Student: A phenylalanine sits among aliphatic and acidic side chains on a helix of our target, Modifier of suppressor tRNAs. How does a 72-residue minibinder meet it?

The target sequence is: MTNVDKSHIRYLFSLVDDFLQDIKPKYIGKEVRLTHTRGYYKHIIEDVILRKGELCFKVCNYLEDGTYAGSQMVHDDKIIWMNIE

The starting binder is: SKEEQEILNKIVVSLIKAIIRLGKRQGRFDKEIKTKYLSKLLGIVEDLIENGPKEIRKDAIEAKEEIERELQ

Tutor: That is target Phe19, which the binder's first two helices both touch. Every structure and binding outcome here is a prediction, with no experimental measurement behind it. Each round makes replacements in the reference, meaning the best binder so far.

Student: Is p.Ile44Tyr + p.Pro53Ala a gain or a loss for binding?

Tutor: A predicted wash. On binder helix 2, tyrosine keeps isoleucine's contact with target Tyr11, adds Leu12 and hydrogen-bonds to His8. Loop residue 53 trades packing against target Val4 for a backbone hydrogen bond with Thr2. The reference stays, as after any tie or loss.

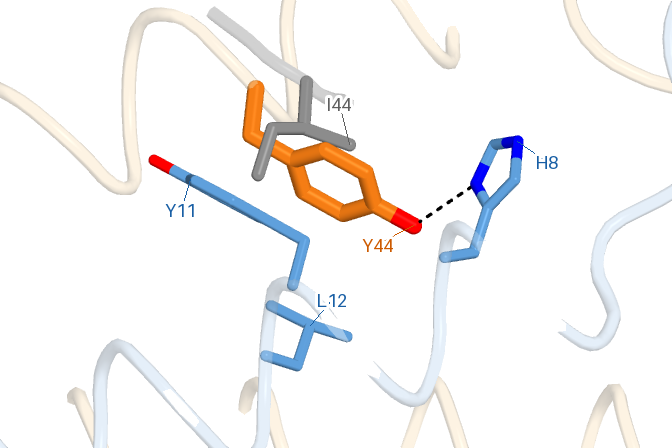
Binder p.Ile44Tyr is shown with the old side chain gray, the new one orange, and target His8, Tyr11 and Leu12 blue. Throughout, dashed lines are the polar contacts of just the one model drawn; only those that persist from model to model count as bonds in the text.

Student: Is p.Arg21Lys + p.Arg25Lys tolerated without loss of affinity?

Tutor: Yes, with predicted affinity about unchanged. Binder position 21 swaps a hydrogen bond to target Gly53's backbone for a salt bridge with Glu54, while 25 still touches target Leu55 and pairs with Asp76. Keeping the positive charges apparently suffices.

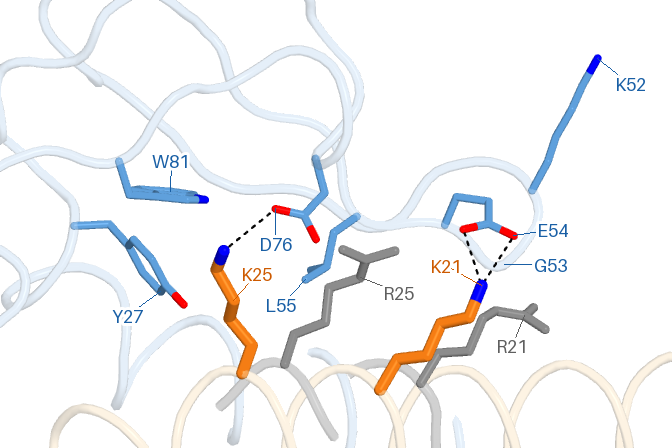
Binder p.Arg21Lys + p.Arg25Lys appears with target residues including Gly53, Glu54, Leu55 and Asp76.

Student: How would binding shift with p.Leu41Tyr?

Tutor: It is predicted to weaken sharply. Leucine on binder helix 2 rests against target Leu15, but the tyrosine variant cannot be placed reliably on the target. The large, polar-tipped ring may not fit there.

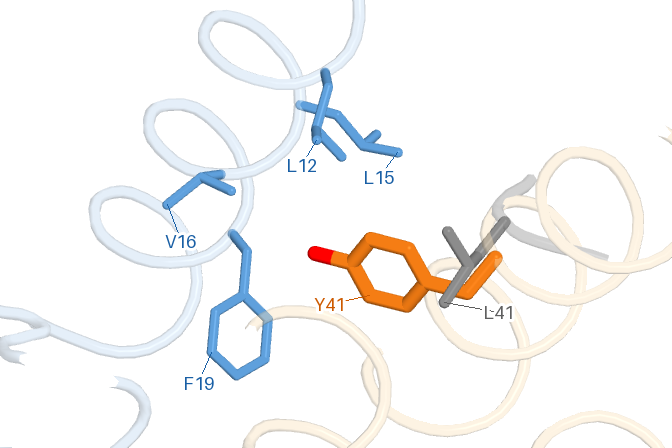
Binder p.Leu41Tyr is shown with target Leu12, Leu15, Val16 and Phe19.

Student: Is p.Ile33Gln an upgrade over the reference?

Tutor: No, a predicted downgrade. Isoleucine on binder helix 2 touches target Phe19 and Asp22; glutamine keeps only Asp22, and binder Ile19 also leaves the ring. A polar amide probably makes a poor partner for that aromatic surface.

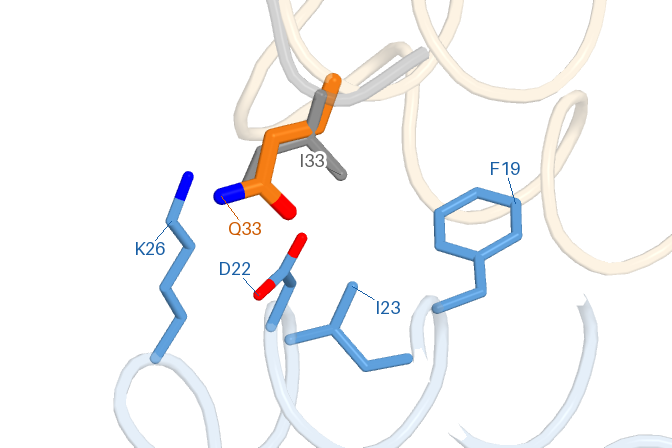
Binder p.Ile33Gln appears with target Phe19, Asp22, Ile23 and Lys26.

Student: Does p.Leu8Val bring a gain or a loss?

Tutor: Neither, by prediction. On binder helix 1, valine touches target Val4, Asp5 and Ile9 just as leucine does, so a shorter hydrophobic side chain seems sufficient.

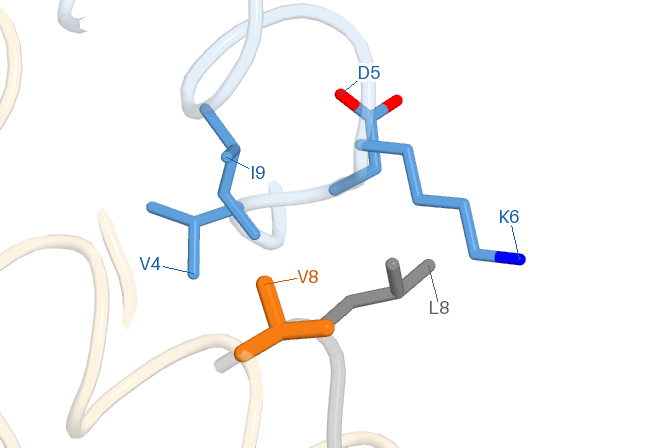
Binder p.Leu8Val is shown with target Val4, Asp5, Lys6 and Ile9.

Student: Is p.Ile33Ala tolerated?

Tutor: Yes, computed affinity holds. Alanine gives up target Asp22 but keeps Phe19, the reverse of glutamine. That suggests nonpolar contact with the ring matters more here than size.

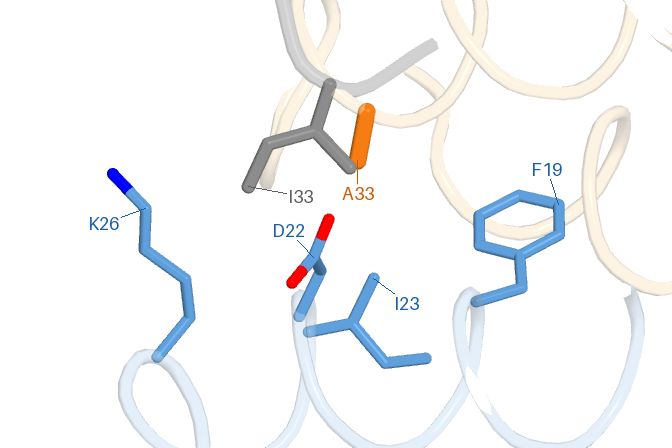
Binder p.Ile33Ala appears with target Phe19, Asp22, Ile23 and Lys26.

Student: How would binding respond to p.Lys40Ile?

Tutor: It is not expected to shift. Either side chain on binder helix 2 lies against target Leu15, lysine presumably through its hydrocarbon stem, so the charge looks dispensable.

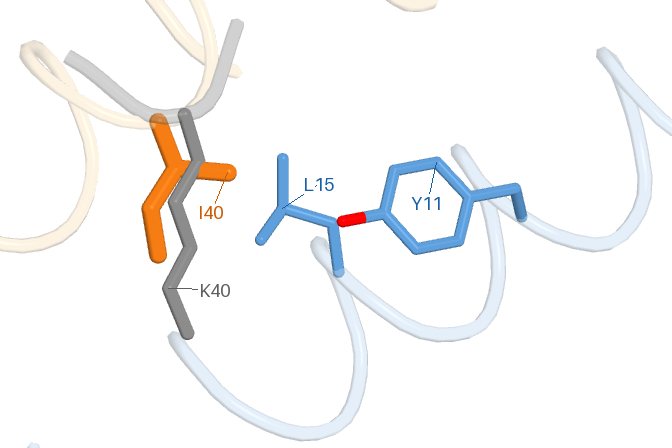
Binder p.Lys40Ile is shown with target Tyr11 and Leu15.

Student: Does p.Ile11Glu + p.Leu41Val improve on the reference?

Tutor: No, it is a predicted sideways move. Glutamate on binder helix 1 retains isoleucine's contact with target Ile9, while valine only grazes the target Leu15 that leucine rests against. Binder position 41 seems to accept shrinking better than enlargement.

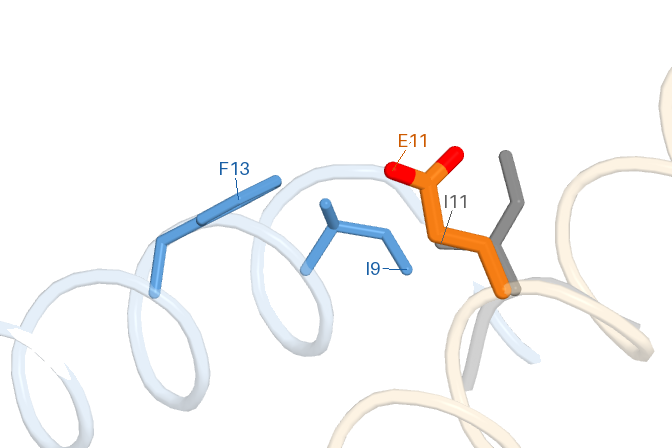
Binder p.Ile11Glu appears with target Ile9 and Phe13.

Student: Is p.Gln5Asn + p.Val12Leu a gain or a loss?

Tutor: A wash, as modelled. On binder helix 1, position 5 moves its hydrogen bond from target Val4's backbone to Asn3, and 12 adds target His8 to Val4, Ile9 and Leu12. Binder Ile16 and Leu41 lose packing, perhaps offsetting that addition.

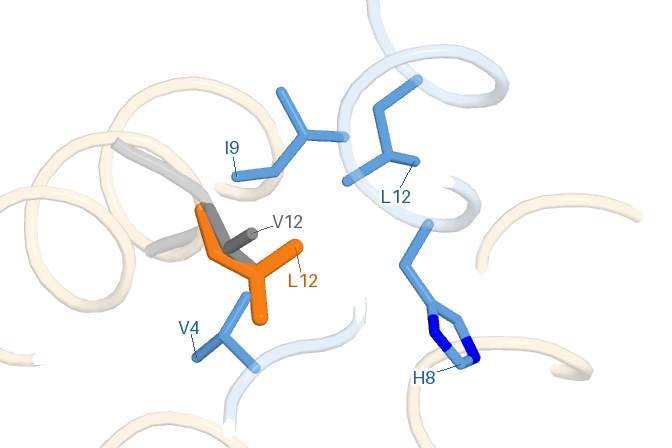
Binder p.Val12Leu is shown with target Val4, His8, Ile9 and Leu12.

Student: Can the binder take p.Ile19Trp + p.Phe29Leu without losing affinity?

Tutor: Yes, predicted affinity stays level. On binder helix 1, tryptophan keeps target Val16 but exchanges Leu15 and Phe19 for Leu12 and Phe13. On helix 2, leucine keeps target Tyr27 and Trp81 but loses Ile84. Hydrophobic contact seems mostly redistributed.

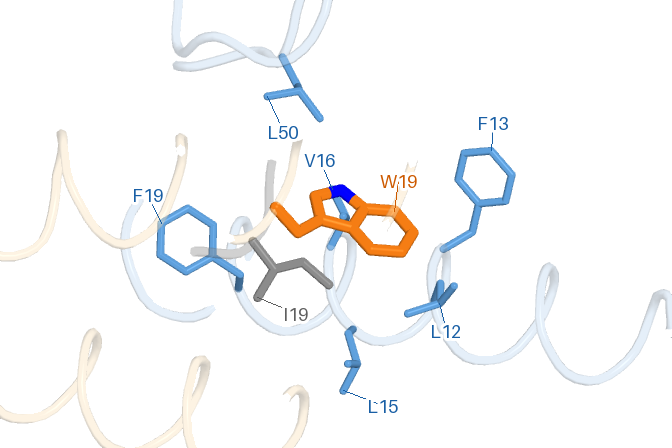
Binder p.Ile19Trp appears with target Leu12, Phe13, Leu15, Val16, Phe19 and Leu50.

Student: How would binding shift with p.Asp30Trp + p.Ile44Phe?

Tutor: It is predicted to strengthen greatly, and this becomes the reference. Binder position 30 trades a salt bridge with target Lys26 for packing against Phe19. Position 44 extends from target Tyr11 to His8 and Leu12 as well. The two rings plausibly bury more nonpolar surface along binder helix 2, but neither can be credited alone. Tyrosine at 44 reaches the same residues in a round that ties.

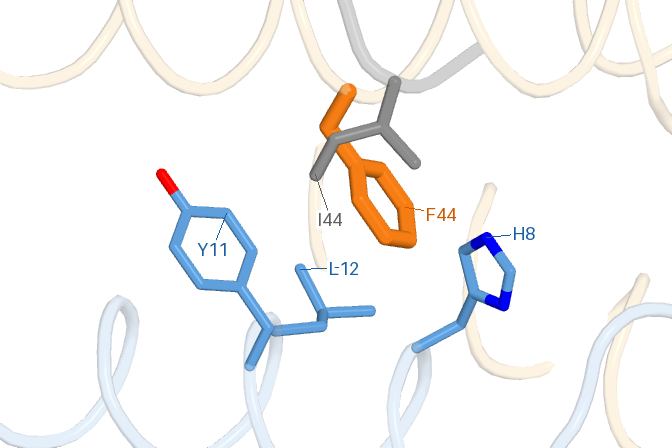
Binder p.Ile44Phe is shown with target His8, Tyr11 and Leu12.

Student: Is p.Glu4Leu an upgrade over this new reference?

Tutor: No, the prediction is a sideways move. Glutamate, early in binder helix 1, has no lasting target contact, whereas leucine reaches target Asp5 and Ile9. The binder repositions and its Leu15 changes partners, which may cancel any benefit.

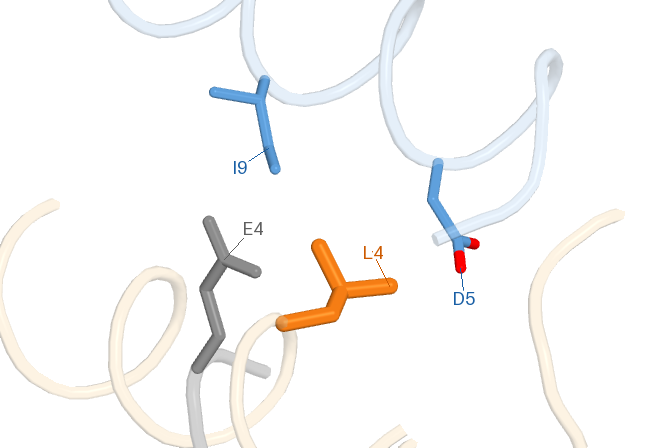
Binder p.Glu4Leu appears with target Asp5 and Ile9, the old binder overlaid on the new pose.

Student: Would p.Leu22Tyr + p.Tyr37Asn be a gain or a loss?

Tutor: A predicted loss. The pose changes, and binder position 22 keeps target Phe19 but exchanges Tyr27, Phe57 and Asp76 for Leu50 and Leu55. Binder Tyr37 spans target Leu15, Asp18, Phe19 and Asp22, hydrogen-bonding to Asp22 and the Asp18 backbone. Asparagine manages only target Phe19 and a hydrogen bond to the Leu15 backbone. It may be too short for this mixed patch, though either replacement could be responsible.

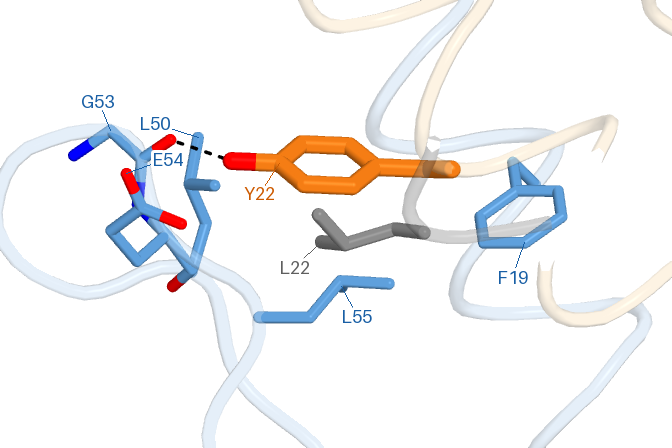
Binder p.Leu22Tyr is shown with target residues including Phe19, Leu50 and Leu55, the old binder overlaid on the new pose.

Student: Is p.Lys54Pro tolerated?

Tutor: Yes, with modelled affinity essentially unchanged. Lysine merely brushes target Met1, and proline has no persistent partner. This is the start of binder helix 3, where proline is generally easier to accommodate than mid-helix.

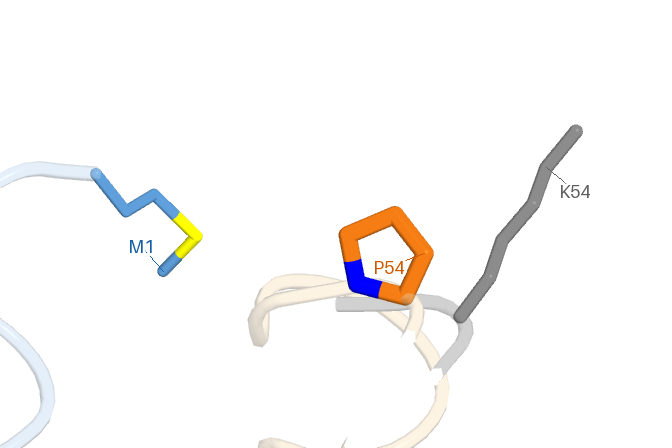
Binder p.Lys54Pro appears with target Met1.

Student: What would p.Ile11His + p.Asn51Leu do to binding?

Tutor: Little, by prediction. Binder position 11 moves from target Phe13 to Gly53 in a loop, while 51 goes from skimming target Met1 and Thr2 to skimming Val4. Neither position seems demanding.

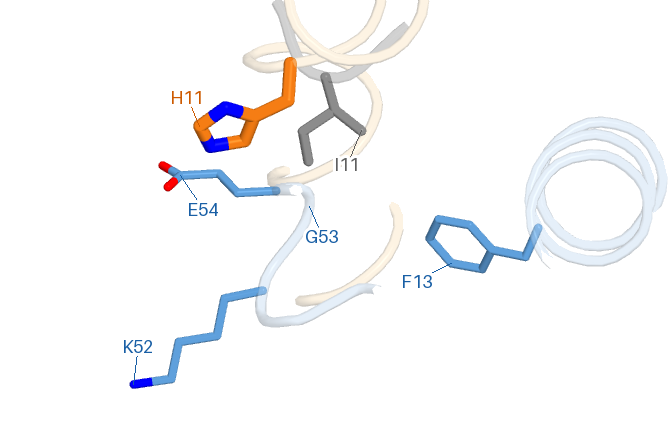
Binder p.Ile11His is shown with target Phe13, Lys52, Gly53 and Glu54.

Student: Is p.Trp30Asp + p.Tyr37Leu an upgrade?

Tutor: No, a computed downgrade. The binder settles differently, with position 30 leaving target Phe19 and regaining the Lys26 salt bridge. Leucine at 37 keeps target Leu15 and Phe19 but, lacking a hydroxyl, loses the hydrogen bonds to Asp18 and Asp22. Both rounds that remove binder Tyr37 fare worse, which suggests it matters, although neither isolates it.

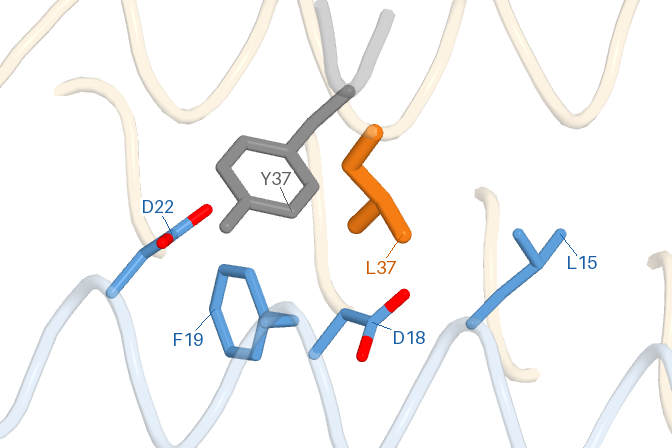
Binder p.Tyr37Leu appears with target Leu15, Asp18, Phe19 and Asp22, the old binder overlaid on the new pose.

Student: Is p.Ile19Ala a gain or a loss?

Tutor: A predicted gain, and it becomes the reference. Isoleucine on binder helix 1 touches target Phe19, while alanine has no stable target contact, so the local contacts do not explain it. Perhaps less bulk lets the helix reseat: binder Glu4, Ile7 and Leu8 pick up target Asp5, Ile9 and Val4 respectively, though other contacts disappear.

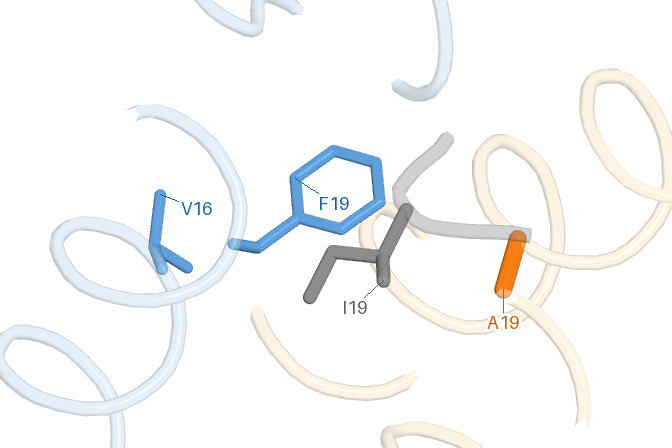
Binder p.Ile19Ala is shown with target Val16 and Phe19.

Student: Which design is best overall?

Tutor: The one carrying p.Ile19Ala + p.Asp30Trp + p.Ile44Phe. It is predicted to bind far better than the start, with a confidently modelled interface.

Its sequence is: SKEEQEILNKIVVSLIKAAIRLGKRQGRFWKEIKTKYLSKLLGFVEDLIENGPKEIRKDAIEAKEEIERELQ

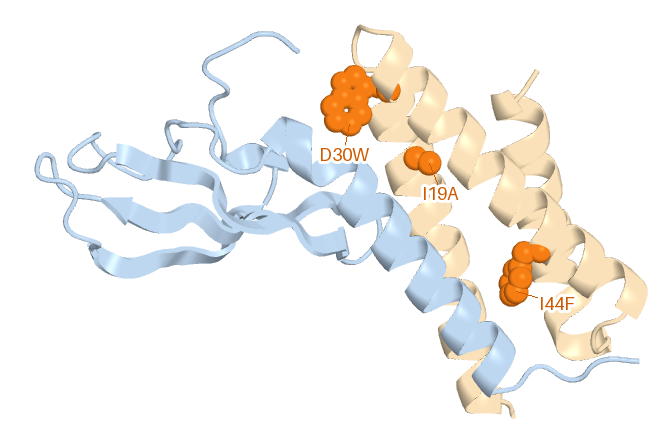
The final complex has the target pale blue, the binder pale orange, and side chains that differ from the start as orange spheres.

Student: What does this target want from a binder?

Tutor: The predictions favor nonpolar cover over target Leu12, Leu15, Phe19 and Ile23. Binder Leu8, Ile11, Val12, Leu15, Ala18 and Leu22 supply it from helix 1, and Ile33 and Leu41 from helix 2, with a small alanine preferred at 19. They also favor binder Trp30 and Phe44 together. In the final model, the tryptophan lies against target Ile23, Lys26 and Tyr27, and the phenylalanine against target His8, Tyr11 and Leu12.

At the acidic edges, the favored design keeps binder Tyr37, which both packs and hydrogen-bonds around target Asp18 and Asp22, and positive side chains at binder 25 and 36 facing target Asp76 and Asp22. The predictions argue against tyrosine at binder 41, glutamine at 33 and, less certainly, giving up tyrosine at 37.